# A minibinder for an Acidobacteriota thioredoxin domain-containing protein

The target was a thioredoxin domain-containing protein from unclassified Acidobacteriota, possibly one domain of it.

Target sequence: MHPKNKNRWRTRVAALLLIFGPVSLGAGFAQDAAPALELPDHTGQLLRLADYRGRVVVLNFWATWCGPCAAEMPIFVDAQRRFGPQGVVVLAASLDAAETKGNIPEFMRKRKLNFPVLVDATVDHLQLFGMGEALPGTVFLDTEGRIFARILGPAKKRDVFARVEWLLGDRSGKEPKPLLGSLPKPR

Starting minibinder: DYKVFEIIFEVGDHEITIIFRVDLDDGEIAGMLKVDEDAVNVDPELFNEFEEDGLEIVLELLQ

A model of the two together, with the target as the first chain:
Amino acid sequence: MHPKNKNRWRTRVAALLLIFGPVSLGAGFAQDAAPALELPDHTGQLLRLADYRGRVVVLNFWATWCGPCAAEMPIFVDAQRRFGPQGVVVLAASLDAAETKGNIPEFMRKRKLNFPVLVDATVDHLQLFGMGEALPGTVFLDTEGRIFARILGPAKKRDVFARVEWLLGDRSGKEPKPLLGSLPKPR
Amino acid sequence: DYKVFEIIFEVGDHEITIIFRVDLDDGEIAGMLKVDEDAVNVDPELFNEFEEDGLEIVLELLQ
């Protein structure tokens, strides 16, 4: 349990935040319509988020170099497999830049991703969707293209599935929290 | 309920920031990678080493 190469870098703690309760956000995130998102997929074909109206959308922001993003991908593969027949679509928007974008096809093949992967996402897209500047992040859209919920940071399967199931069901049970996770404030 | 730790690894002239989120209800700790120019230079194997070192710091801070 000991660190490898402990002299290869220096570490410091920049921030400590104690966050109580999940209802810390709400006024800053519009719930009527998601921002526009139009990005090429990994083959160059343009995909528009607006074209997915009528379907529940799970939009995940990631990158090939992001370890926690890779670790959560099985959750989204499982979600697409389980809920795809009911019209749900997972979309994964990659923040890989030109130098690493070429790694996406191999990542998709090795991890058996079963959903569309968009390329050329940016930090501006993260901020527009309320994800701050960190990966991973997940946004849940209802069939009318409204943001229903967000998960900031790595997702748990139960939280992803609960939100998808609620959006697919009659919405008569307890509504899932619209925001999970937190990030330090910028600066 | 969460605690959030921002751990900065200084490697030469670069800074890599890993944000650790501790779920106070079940004790789960999750790492997030801040997106900046230095993040694109972190291969997955190096990220694992940062995460391991950062986790040790976080666990000590939680005591």

All structures and changes in binding described here were predicted, not measured.

## The binder's first strand and nearby positions

Once Ile7→Ser was introduced into the starting binder, the predicted interaction weakened sharply. Ile7 had rested against target Val13, and the mutant could not be placed reliably on the target. Serine is small and polar, so it probably gave up both a hydrophobic contact and isoleucine's preference for strands. The starting sequence remained the working design, the best so far and the parent of the next mutant.

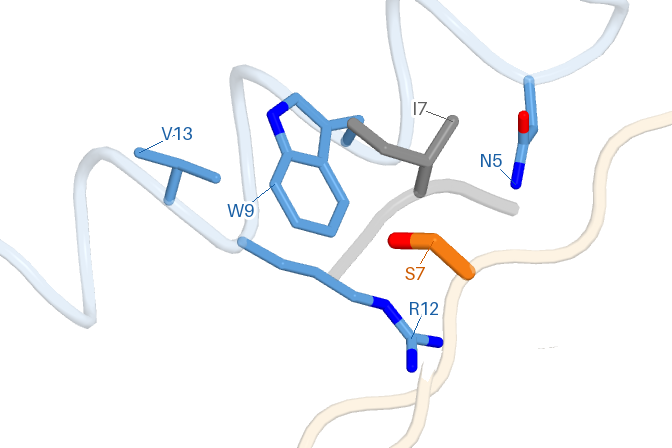
Ile7→Ser near target Trp9, Arg12 and Val13, with the old side chain gray, the new one orange and target residues blue. Only one of the repeated predictions is pictured each time, with dashes for its possible hydrogen bonds; the text counts only contacts that most of the models share.

The mutant combining Glu6→Lys, Ile8→Thr and Pro44→Asn was predicted to be a much weaker binder than the working design. Binder Glu6 had formed backbone hydrogen bonds with target Ala14 and Ala15, while Ile8 had bonded likewise to Arg12 and touched Arg12 and Ala14. Pro44, in the binder's helix, had no consistent contact. With no dependable model of the complex, no single change could be blamed.

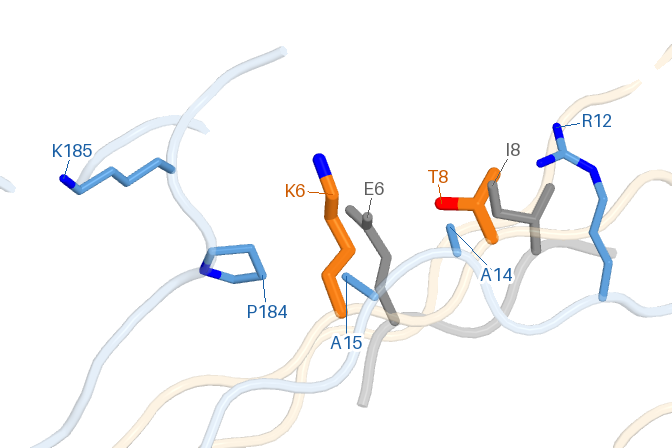
Glu6→Lys and Ile8→Thr laid onto the earlier pose, near target Arg12, Ala14 and Ala15.

Together, Phe5→Tyr, Glu6→Lys and Gly31→Ser seemed to help predicted binding. Binder Tyr5 still lay against target Leu16, and Lys6 kept the backbone bonds to Ala14 and Ala15, which do not require a particular side chain. Ser31, in the third strand, only grazed target Gly153 and Pro154. These similar contacts did not explain the gain, but all three changes entered the working design.

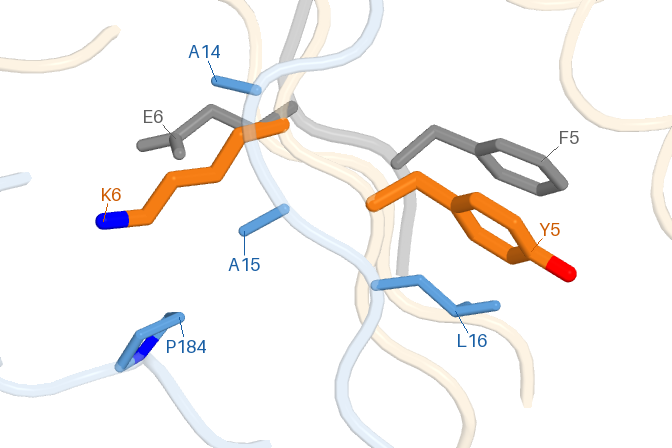
Phe5→Tyr and Glu6→Lys beside target Ala14, Ala15 and Leu16.

With Val4→Thr, Glu10→Asp and Val35→Leu, predicted affinity fell steeply, and no reliable complex emerged. Binder Val4 and Glu10 had made backbone bonds to target Leu17 and Arg10, and Glu10 a salt bridge to Arg12. Val35, in a loop, had nestled among target Trp65, Leu95, Val123, Ala134 and Leu135. Leucine may have crowded that pocket, or the shorter aspartate may have reached Arg12 poorly, but the effects were not separated.

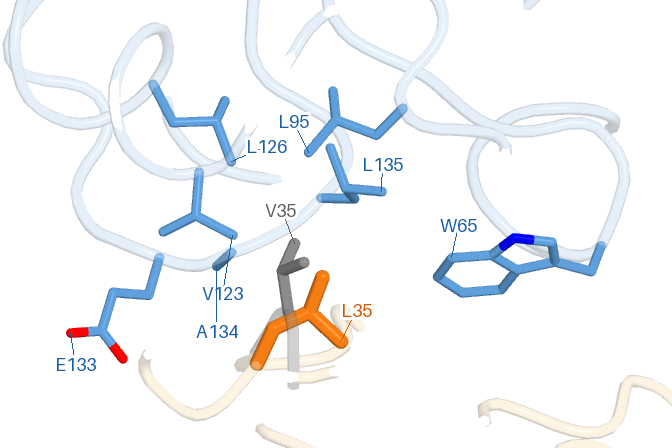
Val35→Leu among target Trp65, Leu95, Val123, Ala134 and Leu135.

## Facing target Trp9 and Thr11

Once Phe9→Leu was introduced, the modelled interaction weakened. Binder Phe9 had lain against target Trp9 and Thr11, whereas leucine found no lasting contact. The binder shifted, gaining a salt bridge from Asp26 to target Lys156 but losing backbone bonds to target Leu17 and Ile19. Hydrophobic character alone was apparently not enough here.

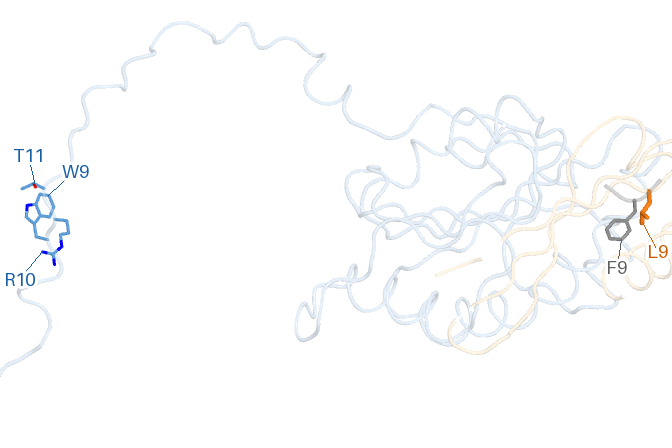
Phe9→Leu beside target Trp9, Arg10 and Thr11.

The Phe9→Ala mutant, set against the working design, was also a weaker binder in the prediction. Alanine merely brushed target Arg12, the binder shifted again, and the same backbone bonds disappeared. Both replacements suggested that a broad aromatic ring against target Trp9 helped hold the paired strands in place. Phe9 stayed.

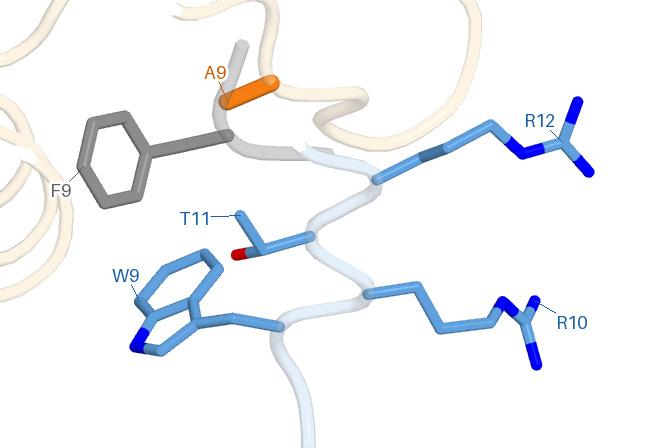
Phe9→Ala near target Trp9, Thr11 and Arg12.

## The second and third strands and their surroundings

Met32→Asn appeared to hurt predicted binding. In the binder's third strand, Met32 had touched target Ala134, Leu152, Gly153 and Leu183. Asparagine gained contact with Leu135 and a hydrogen bond to the Pro136 backbone, but lost Leu152 and Leu183. One new polar bond probably could not repay the loss of a long, flexible side chain on this hydrophobic surface.

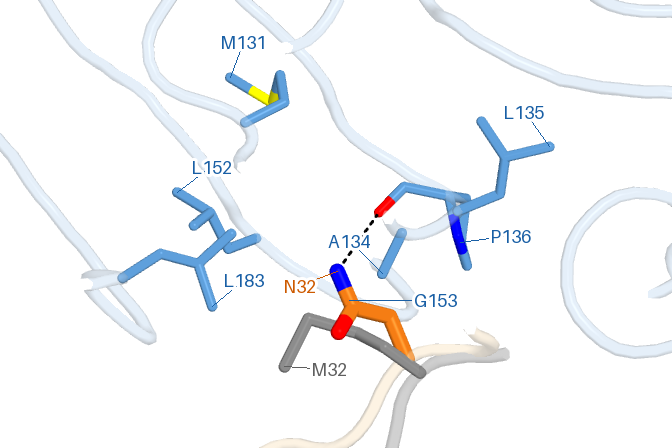
Met32→Asn among target Ala134, Leu135, Pro136, Leu152 and Leu183.

For the mutant carrying Met32→Tyr, Ala39→Glu and Phe47→Arg, computed affinity dropped far below that of the working design. Besides the Met32 patch, the changes affected binder Ala39, against target Trp65, and helix residue Phe47, against target Pro68. A bulky ring and two charges at largely nonpolar contacts could each have done harm, and no trustworthy pose remained to distinguish them.

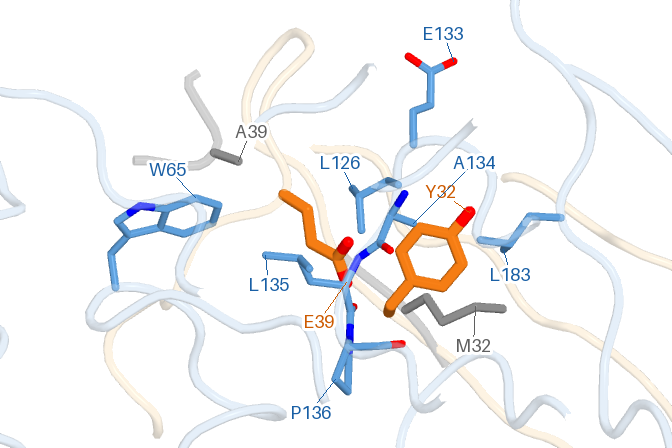
Met32→Tyr and Ala39→Glu laid onto the earlier pose, near target Trp65, Ala134 and Leu183.

Once Glu15→Arg, Arg21→Gln and Leu61→Glu were introduced, the predicted interaction weakened greatly, leaving the binder's placement uncertain. In the second strand, Glu15 had formed a salt bridge with target Arg12, and Arg21 had touched target Gly181. Helix residue Leu61 had only skimmed target Val13. Putting an arginine opposite Arg12 was a plausible source of repulsion, though it was not tested alone.

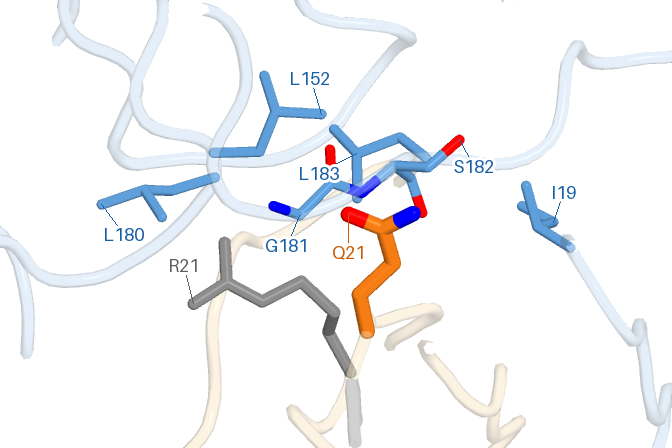
Arg21→Gln laid onto the earlier pose, near target Leu152, Gly181 and Leu183.

## The loop at target Trp65 and the flanking strands

The Ala39→Pro mutant was predicted to be a much stronger binder than the working design. Like alanine, proline sat against target Trp65. Its ring can stack on an aromatic face and restricts the backbone, so it may have steadied the binder's loop in a suitable shape. Elsewhere, binder Tyr2 gained contact with target Ile19, and Asp26 a hydrogen bond with target Lys185. Pro39 was carried forward.

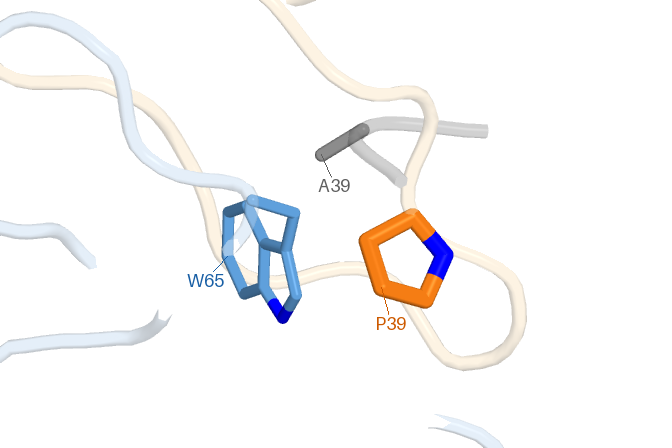
Ala39→Pro against target Trp65.

Ile8→Thr seemed not to matter for predicted binding. Binder Thr8 kept the backbone bond and contact with target Arg12, though it no longer reached Ala14. Threonine is branched like isoleucine and also suits strands, which may explain the tolerance. The working design kept Ile8.

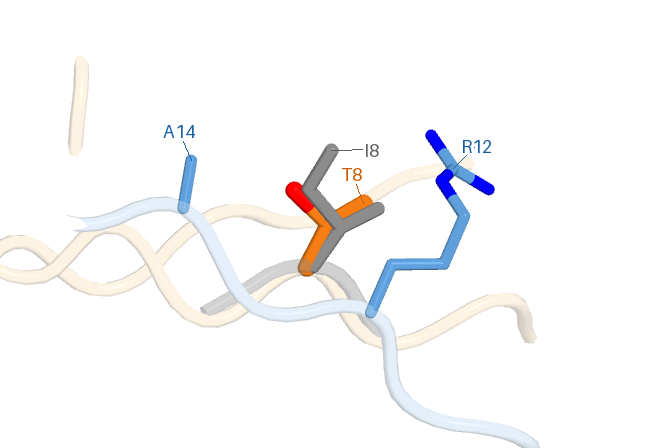
Ile8→Thr beside target Arg12 and Ala14.

With Lys3→Ala, Ile29→Ala and Phe47→Lys, expected affinity fell sharply, and the complex could not be modelled with confidence. Binder Lys3 had lain along target Leu16 and Leu18, Ile29 against Leu183 and Pro186, and Phe47 against Pro68 and Pro154. Two side chains were shortened and a ring was traded for a charge, so lost packing was a likely cause.

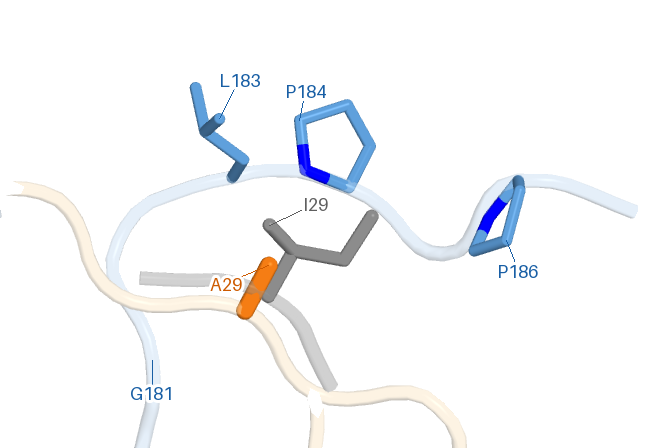
Ile29→Ala laid onto the earlier pose, near target Leu183, Pro184 and Pro186.

## Around the target's C-terminal stretch and Gly67

Once Ile19→Val, Arg21→Val and Pro44→Asn were introduced, the predicted interaction strengthened. Binder Val19 kept contact with target Ala134 but not Glu133, Val21 still met Leu152, and Asn44 touched Gly67 and Ala71 as proline had. Binder Asp23 gained a salt bridge to target Lys177. Valine may have suited both the strand and Leu152 better than arginine, but the credit belonged to the set, which joined the working design.

Each change in the earlier Glu6→Lys, Ile8→Thr and Pro44→Asn mutant had now been tolerated in another setting. Its poor result presumably depended on the combination or the surrounding sequence.

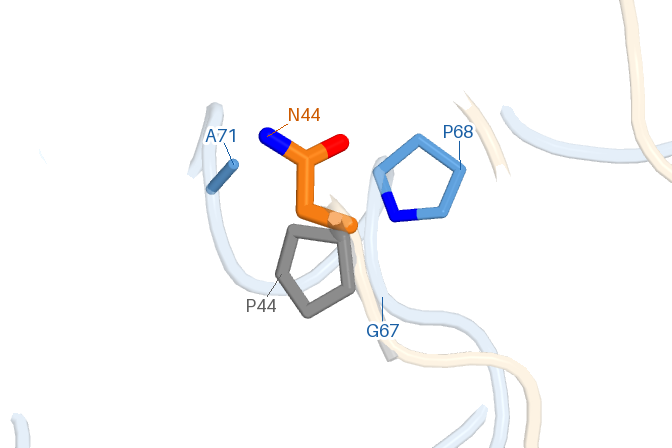
Pro44→Asn near target Gly67, Pro68 and Ala71.

The mutant with Glu28→Asp, Ile29→Ala and Leu33→Gln, all in the third strand, was modelled as a weaker binder. Asp28 kept the salt bridge to target Lys177 but lost the hydrogen bond to Gly181. Ala29 still touched target Leu183, and Gln33 kept Trp65 but lost Cys66. The binder shifted, and its first strand lost backbone bonds to target Arg12, Ala14 and Ile19, suggesting that the two strands' contacts were coupled.

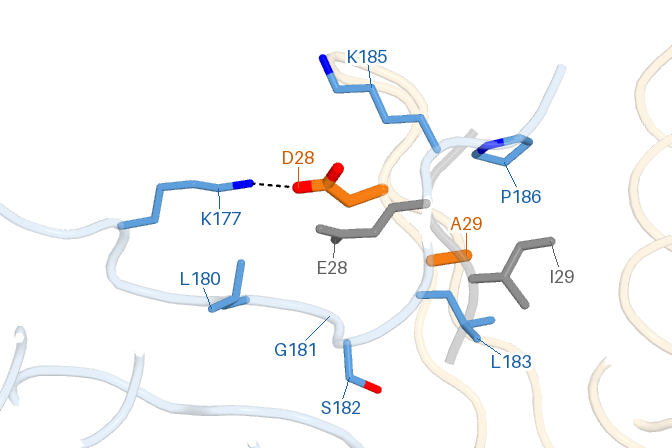
Glu28→Asp and Ile29→Ala near target Lys177, Gly181 and Leu183.

For the Val4→Thr, Lys6→Glu and Glu28→Asp mutant, predicted affinity fell a long way, with no dependable pose. Binder Val4 had bonded to the backbone of target Leu17, while Lys6 and Glu28 had formed salt bridges with target Glu133 and Lys177. Glu6 might have repelled Glu133, although the starting design had accommodated it. Val4→Thr had now appeared in two much poorer mutants, but never alone.

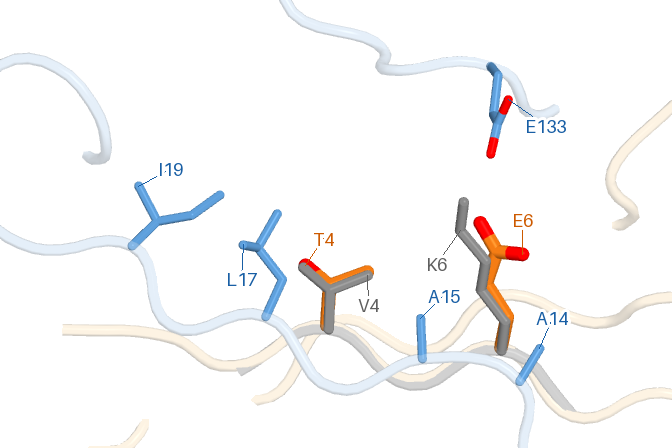
Lys6→Glu and Val4→Thr laid onto the earlier pose, near target Ala14, Leu17 and Glu133.

## The whole interface

The best design overall carried Phe5→Tyr, Glu6→Lys, Ile19→Val, Arg21→Val, Gly31→Ser, Ala39→Pro and Pro44→Asn. It was predicted to bind far better than the start, with a confidently modelled interface.

Final minibinder: DYKVYKIIFEVGDHEITIVFVVDLDDGEIASMLKVDEDPVNVDNELFNEFEEDGLEIVLELLQ

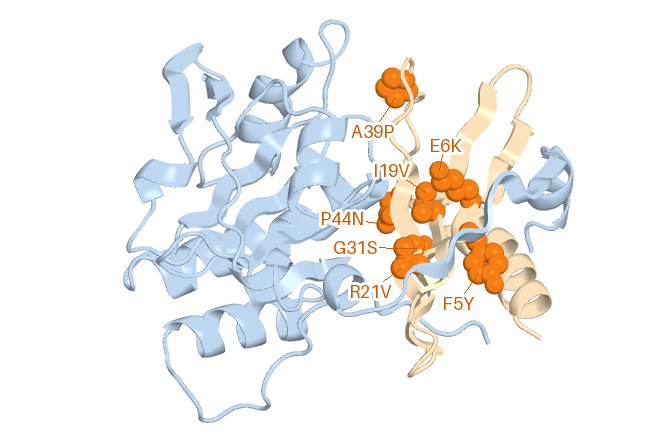
The final complex, with the target pale blue, the binder pale orange and side chains that differ from the start as orange spheres.

The predictions favored a binder whose first strand paired with target Arg10 through Ile19, with a hydrophobic residue at position 7 against Val13 and an aromatic ring at position 9 against Trp9. Position 8 accepted isoleucine or threonine. They also favored a long nonpolar side chain at position 32 near target Leu152, and proline at position 39 against Trp65.

With less direct support, they favored keeping binder Leu33 and Val35 around target Trp65, Ile29 against Leu183 and Phe47 against Pro68. The same held for acidic side chains facing target Arg12 and Lys177, and a lysine facing Glu133. The clearest things to avoid were smaller or polar replacements at binder positions 7, 9 and 32, even when they offered a new hydrogen bond.